The starting design was a helical minibinder of 86 residues that lay with its third and fourth helices against an Immunity protein 63 domain-containing protein from Mycobacteriaceae. All structures and binding changes described here were computed, and none was measured.

Target sequence: MKTLLEFIVRYVQVLYLNPAYRFTDSRTRGLADIDASVSISSDQLRWEIANDRGQIGITVAPLRYANDENWFWLSLIRQYLDGGSDTEQGSSLDLAEWLTQNLVRVEALFADEATAPDVCAKLVALRRSNSYKNWGWPKPGPDDIDP

Starting binder sequence: MTVDELEEEIDEFDELAESASEEENVARLSSLIDNYKEVMSEKDEEDEDAVSRLLKQGVRLLQAIRDYIPEEQIQEFLERMYKILQ

Along the binder's third helix, Leu55, Val59 and Leu62 covered a largely hydrophobic surface that included the target's Met1, Leu5, Val9 and Phe23, while Gln63 and Arg66 hydrogen-bonded to the target's backbone. From the fourth helix, Leu78, Tyr82 and Leu85 met the target's N-terminal helix. Throughout, residues numbered 40 or above belong to the binder, and lower numbers to the target. Each variant was built on and compared with the best design so far, called the reference.

The first variant changed lysine 56 to serine, valine 59 to alanine and leucine 62 to alanine. Lys56 had grazed the target's Ser26, Val59 had rested on Phe23, and Leu62 had nestled among Leu5, Val9, Tyr16 and Phe23. The predicted grip on the target loosened greatly. The binder could no longer be placed reliably, probably because alanines left the hydrophobic surface poorly covered, although no single substitution could be blamed.

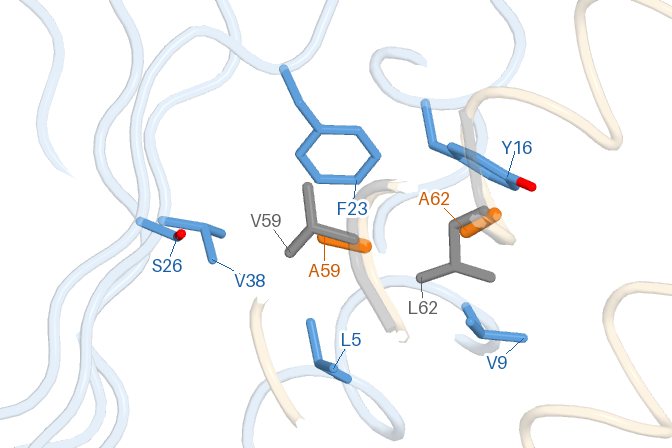
Leucine 62 and valine 59 to alanine, overlaid on the earlier pose near the target's Leu5, Val9, Tyr16 and Phe23, with old side chains gray, new ones orange and target residues blue. Here and below, any dashes link polar atoms that lie close in one sampled model; the text goes by what most predictions agree on, which may be fewer bonds.

Leucine 55 to lysine replaced a side chain seated against the target's Met1, Leu5 and Thr28. Following this substitution, the complex showed severely impaired binding in the prediction. No dependable pose emerged, and the likely cause was the cost of burying a charge in mostly nonpolar surroundings.

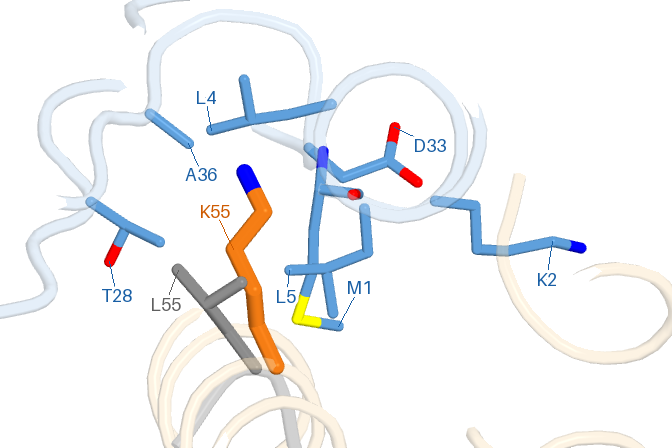
Leucine 55 to lysine, overlaid on the earlier pose near the target's Met1, Leu5 and Thr28.

Glycine 58 to alanine, isoleucine 74 to valine and glutamate 79 to glycine altered residues that only brushed the target's Leu5, Leu17 and Arg10, respectively. The result was a loss of predicted binding relative to the reference. Ala58 and Val74 kept their faint contacts, and Gly79 held none. Elsewhere Val59 reached Leu5, but Met40 left Lys2 and Leu85 left Glu6. A flexible glycine may have unsettled the fourth helix, though its effect was not isolated.

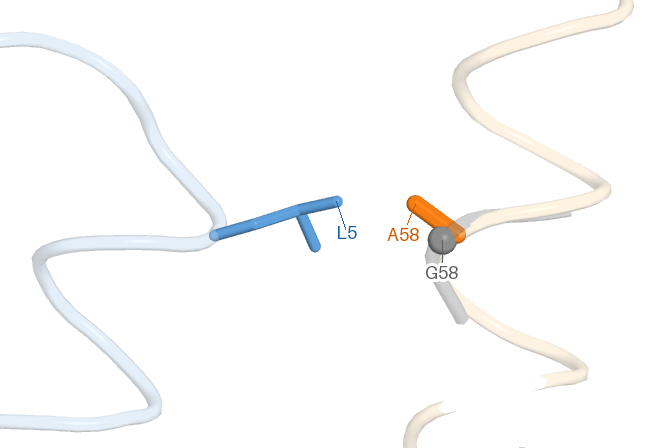
Glycine 58 to alanine beside the target's Leu5.

Glutamine 75 to valine replaced a hydrogen-bond partner of the target's Gln13. Set against the reference, the variant was indistinguishable in computed binding. Val75 made no lasting contact, which suggested that the bond had been worth little, as is common where water can take its place.

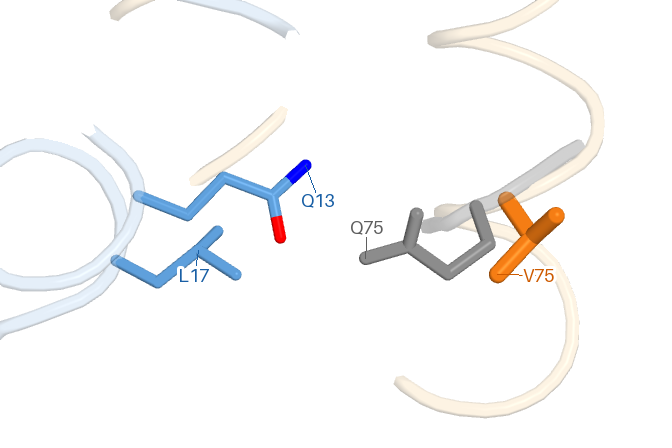
Glutamine 75 to valine near the target's Gln13 and Leu17.

The next variant combined glutamate 48 to glycine, leucine 55 to arginine and lysine 56 to leucine. The old residues had lain, in turn, against the target's Gly30, on the patch around Leu5, and lightly beside Ser26. Judged against the reference, the set conferred greatly diminished predicted binding. Gly48 lost contact, Arg55 merely skimmed Thr28 and Asp33, and Leu56 remained marginal. As with lysine, a charge at position 55 was the probable difficulty, although the other substitutions may have contributed.

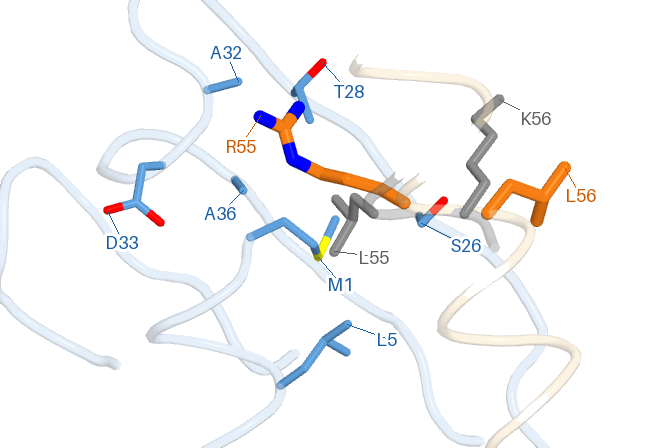
Leucine 55 to arginine and lysine 56 to leucine, with the target's Met1, Leu5, Ser26, Thr28 and Asp33.

Tyrosine 82 to tryptophan enlarged a ring that leaned on the target's Glu6 and Arg10 and hydrogen-bonded to Glu6. The substitution was predicted to leave binding essentially unchanged. Trp82 reproduced these interactions, so the larger ring apparently did the same work.

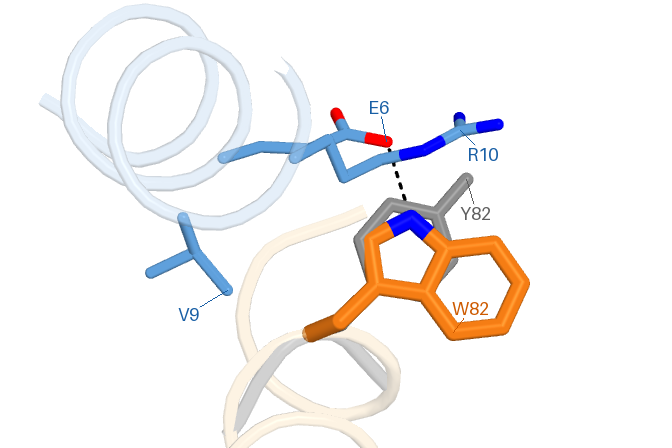
Tyrosine 82 to tryptophan beside the target's Glu6, Val9 and Arg10.

Lysine 43 to tyrosine changed a loop residue whose positive charge lay close to that of the target's Lys2. The modelled grip tightened, and this variant became the reference. Tyr43 settled against Met1, and Val59 gained contact with Val38. The benefit plausibly came from relieving repulsion and adding nonpolar contact at once.

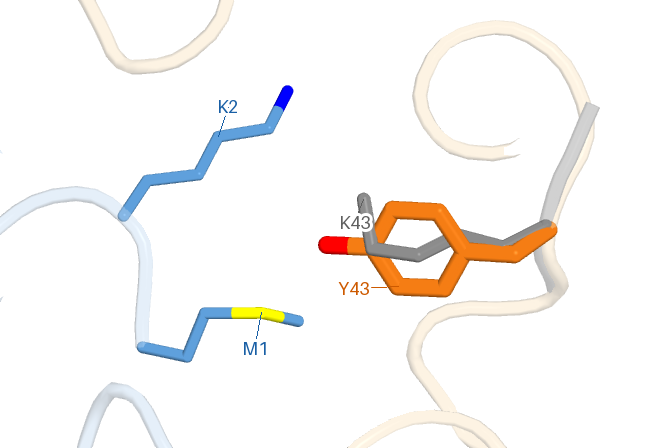
Lysine 43 to tyrosine beside the target's Met1 and Lys2.

With Tyr43 carried forward, leucine 78 to arginine replaced a side chain touching the target's Val9 and Tyr16. The resulting complex showed impaired predicted binding. Arg78 lay against Val9 and Gln13, hydrogen-bonding to Gln13 and to the backbone of Val9, but it left Tyr16. The new bonds seemingly did not repay the lost hydrophobic contact and the partial dehydration of a charged group.

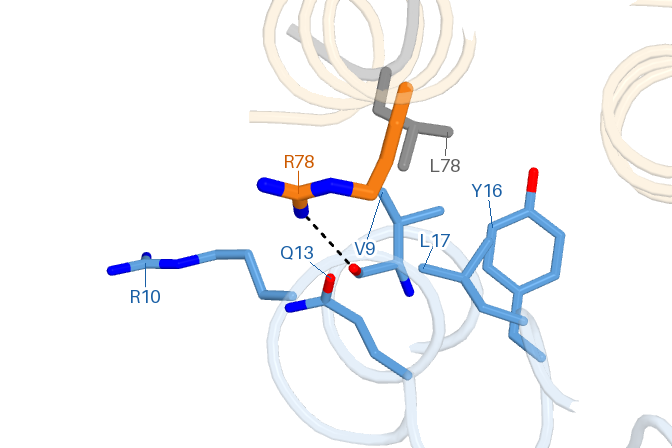
Leucine 78 to arginine among the target's Val9, Gln13 and Tyr16.

Lysine 56 to asparagine shortened a residue that scarcely reached the target's Ser26. In computed binding, the result was parity with the reference. Asn56 formed a hydrogen bond to Ser26, which perhaps only replaced equivalent bonds to water.

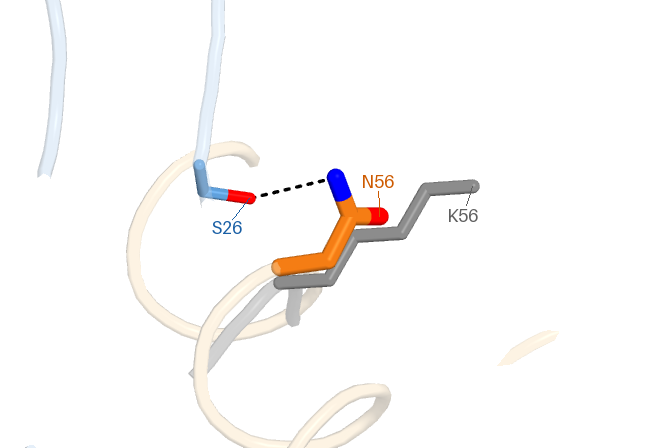
Lysine 56 to asparagine beside the target's Ser26.

Serine 52 to valine altered a residue that both touched and hydrogen-bonded to the target's Thr28. Set against the reference, its predicted binding was inferior. Val52 still touched Thr28 but without the bond, while Val59 parted from Val38 and Leu78 from Val9. The small hydroxyl group may have helped to seat the binder, with consequences for packing farther along.

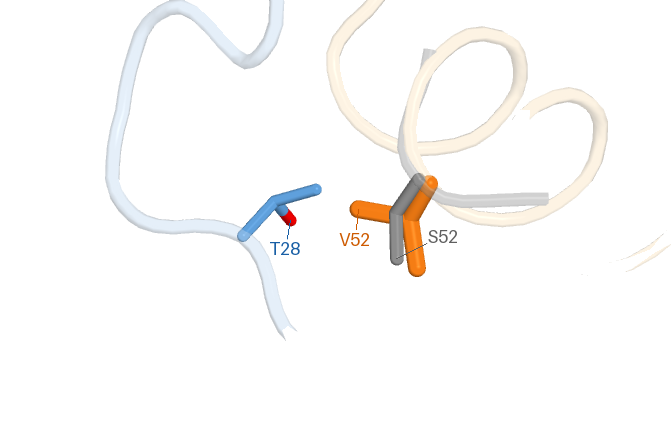
Serine 52 to valine beside the target's Thr28.

Isoleucine 74 to leucine, leucine 78 to phenylalanine and tyrosine 82 to arginine were made together in the fourth helix. Ile74 had grazed the target's Leu17, Leu78 had met Val9 and Tyr16, and Tyr82 had hydrogen-bonded to Glu6 and Arg10 in this reference. The combination conferred improved predicted binding and became the new reference. Leu74 had no persistent contact, Phe78 lay against Tyr16 and Leu17, and Arg82 stretched over Glu6, Val9 and Arg10, forming a salt bridge with Glu6. Aromatic packing and the ion pair may have outweighed both the nearby positive charge of Arg10 and the packing that Leu62 and Arg66 lost with Tyr16. The credit could not be divided among the substitutions.

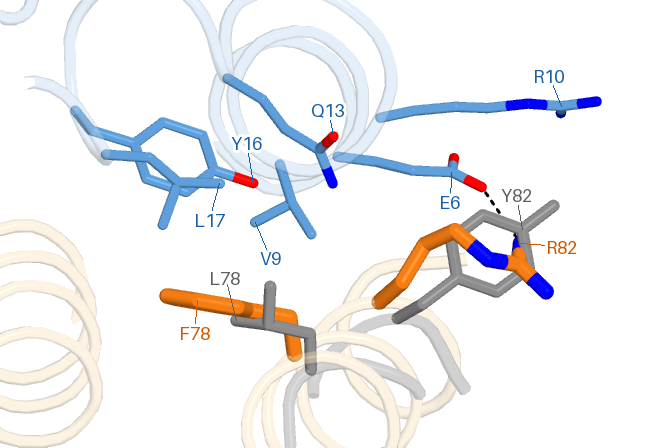
Tyrosine 82 to arginine and leucine 78 to phenylalanine, with the target's Glu6, Val9, Arg10, Tyr16 and Leu17.

On this background, leucine 55 to isoleucine reshaped a side chain in contact with the target's Met1, Leu5, Ser26 and Thr28. The substitution was predicted to weaken binding. Ile55 retained Met1 and Thr28 but lost Leu5 and Ser26. Since the two residues are isomers, shape was the likely cause, with branching next to the backbone fitting the site less well.

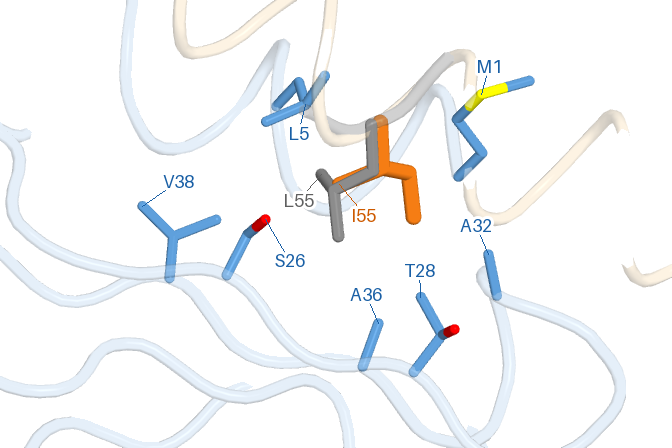
Leucine 55 to isoleucine among the target's Met1, Leu5, Ser26 and Thr28.

Another variant joined valine 51 to glutamate, arginine 66 to leucine and aspartate 67 to tryptophan. Val51 had brushed the target's Met1 and Thr28, Arg66 had hydrogen-bonded to the backbone of Tyr16, Asn18 and Tyr21, and Asp67 had formed a salt bridge with Arg22. The predicted grip loosened sharply. Glu51 pressed on Met1, Leu66 lay on Tyr16 and Phe23 without the backbone bonds, and Trp67 found no stable partner. Gln63 also withdrew from Arg22. The lost contacts with Arg22 and a charge beside Met1 were plausible causes, but neither was tested alone.

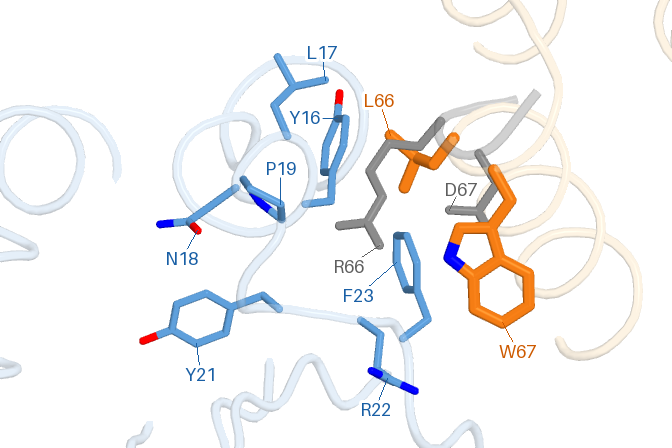
Arginine 66 to leucine and aspartate 67 to tryptophan near the target's Tyr16, Asn18, Tyr21, Arg22 and Phe23.

Glutamate 45 to methionine, leucine 54 to glutamine and arginine 66 to tyrosine came next. Glu45 had lacked a regular partner, Leu54 had covered the target's Met1, and Arg66 had touched Leu17 alongside its backbone bonds. Following these substitutions, the modelled complex showed greatly impaired binding. Met45 skimmed Leu31 and Asp33, Gln54 lost Met1, and Tyr66 kept only Leu17. Uncovering Met1 may have mattered, possibly together with the change at position 66.

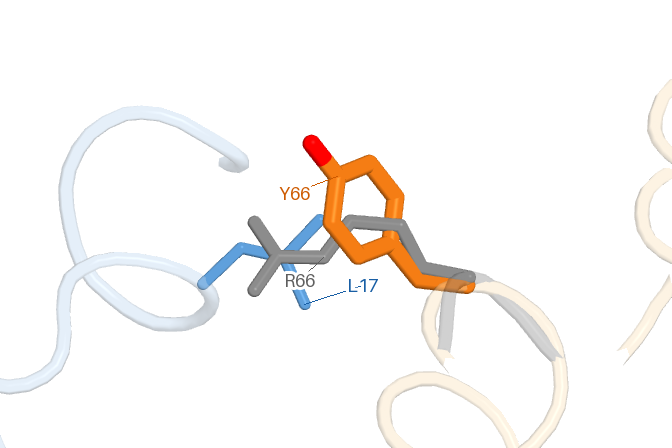
Arginine 66 to tyrosine beside the target's Leu17, with the old binder overlaid on the new pose.

Glutamate 46 to isoleucine, leucine 55 to valine and isoleucine 84 to glutamate were also combined. Glu46 had stood clear of the target, Leu55 had filled its site by Leu5, and Ile84 had just reached Lys2. The result was a large loss of predicted binding. Ile46 and Glu84 made no sustained contact, and Val55 touched only Met1 and Thr28. The resemblance to isoleucine suggested the same poor fit, though the other substitutions could have deepened the loss.

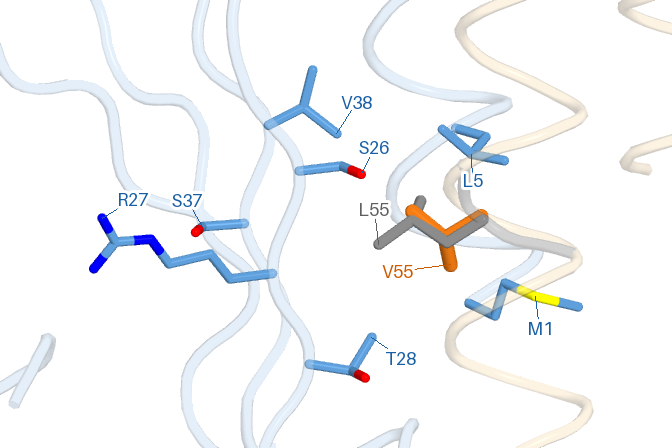
Leucine 55 to valine among the target's Met1, Leu5, Ser26 and Thr28.

Leucine 85 to valine shortened a residue resting on the target's Leu5 and Glu6. Its computed binding could not be distinguished from that of the reference. Val85 kept both neighbours and added Lys2, although Arg82 lost its packing against Glu6. A smaller nonpolar group appeared sufficient here.

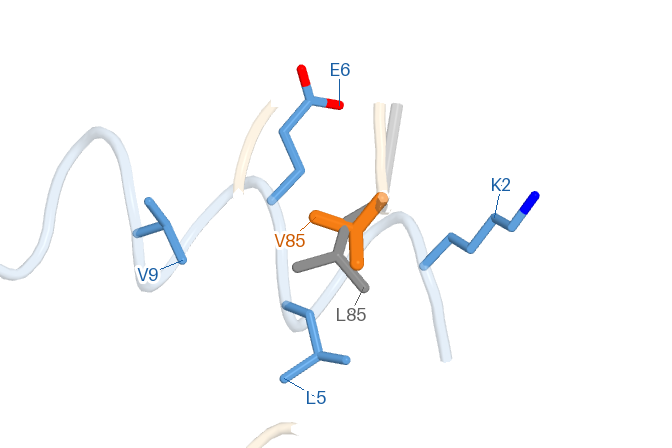
Leucine 85 to valine near the target's Lys2, Leu5 and Glu6.

Arginine 66 to methionine, made alone, replaced the side chain that bonded to the target's backbone at Tyr16, Asn18 and Tyr21 and lay near the like charge of Arg22. It conferred no appreciable change in predicted binding. Met66 rested against Tyr16 and Leu17 without those bonds. Nonpolar contact and relief from repulsion may have compensated, so loss of the bonds alone was unlikely to explain the earlier combined variants at this position.

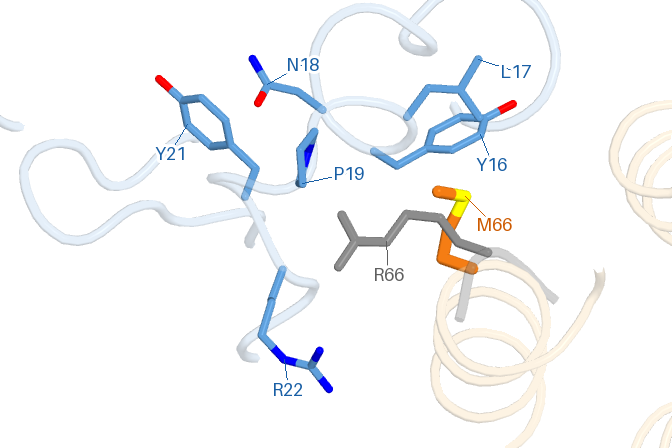
Arginine 66 to methionine near the target's Tyr16, Leu17, Asn18, Tyr21 and Arg22.

Methionine 40 to tyrosine, glutamate 46 to valine and leucine 85 to asparagine were made together. Met40 had touched the target's Met1 and Lys2, Glu46 had no fixed partner, and Leu85 had met Leu5 and Glu6. The set was predicted to weaken binding greatly. Tyr40 kept the old contacts, Val46 remained unengaged, and both Tyr40 and Asn85 hydrogen-bonded to Glu6, but the packing at position 85 disappeared. The new polar interactions, including a salt bridge from Glu45 to Lys2, may have been a poor exchange for nonpolar cover of Leu5, although the individual effects were unresolved.

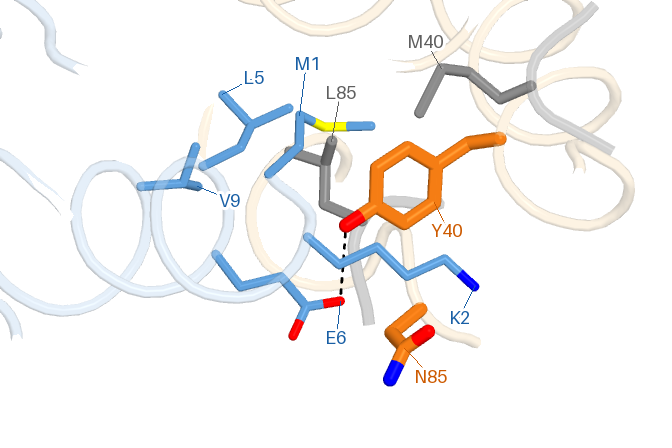
Methionine 40 to tyrosine and leucine 85 to asparagine, with the target's Met1, Lys2, Leu5 and Glu6.

Glutamate 48 to tyrosine changed a residue lying against the target's loop at Gly30 and Leu31. The predicted grip neither tightened nor loosened. Tyr48 touched only Leu31, suggesting that this edge of the interface was not very selective.

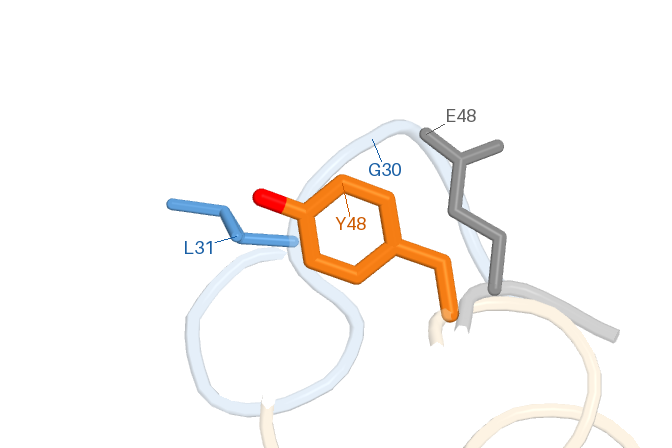
Glutamate 48 to tyrosine beside the target's Gly30 and Leu31.

The best design overall carried lysine 43 to tyrosine, isoleucine 74 to leucine, leucine 78 to phenylalanine and tyrosine 82 to arginine. It was predicted to bind far better than the starting design, and its interface was modelled with confidence.

Final binder sequence: MTVDELEEEIDEFDELAESASEEENVARLSSLIDNYKEVMSEYDEEDEDAVSRLLKQGVRLLQAIRDYIPEEQLQEFFERMRKILQ

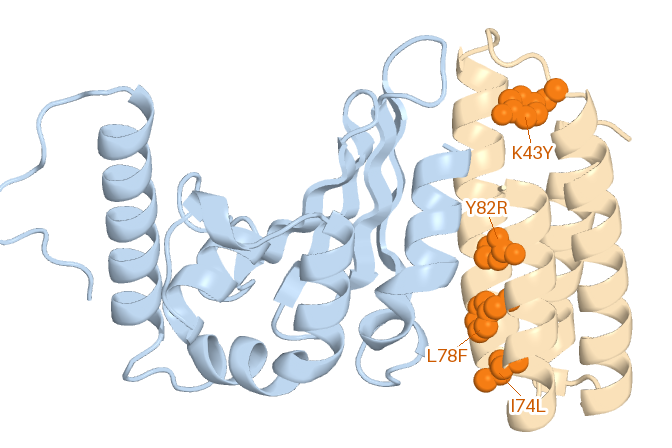
The whole final complex, with the target pale blue, the binder pale orange and the side chains that differ from the start as orange spheres.

The predictions favored a binder that covered the target's nonpolar surface with closely fitting hydrophobic side chains. Position 55 showed this most clearly, preferring leucine to both charged and beta-branched residues. Combined variants also supported keeping Leu54 over the target's Met1, and Val59 and Leu62 over Phe23. Position 78 suited leucine or phenylalanine against Tyr16, and position 85 accepted leucine or valine against Leu5.

Around that core, the predictions favored tyrosine over lysine at 43 and a hydrogen-bonding serine at 52. Position 82 accommodated long or aromatic side chains able to bond with the target's Glu6, with arginine appearing alongside Leu74 and Phe78 in the best design. Position 66 accepted arginine or methionine, and positions 48, 56 and 75 tolerated the single substitutions tried. The changes to avoid were placing charge in the hydrophobic patch, trimming its central side chains, and giving up nonpolar packing for additional hydrogen bonds.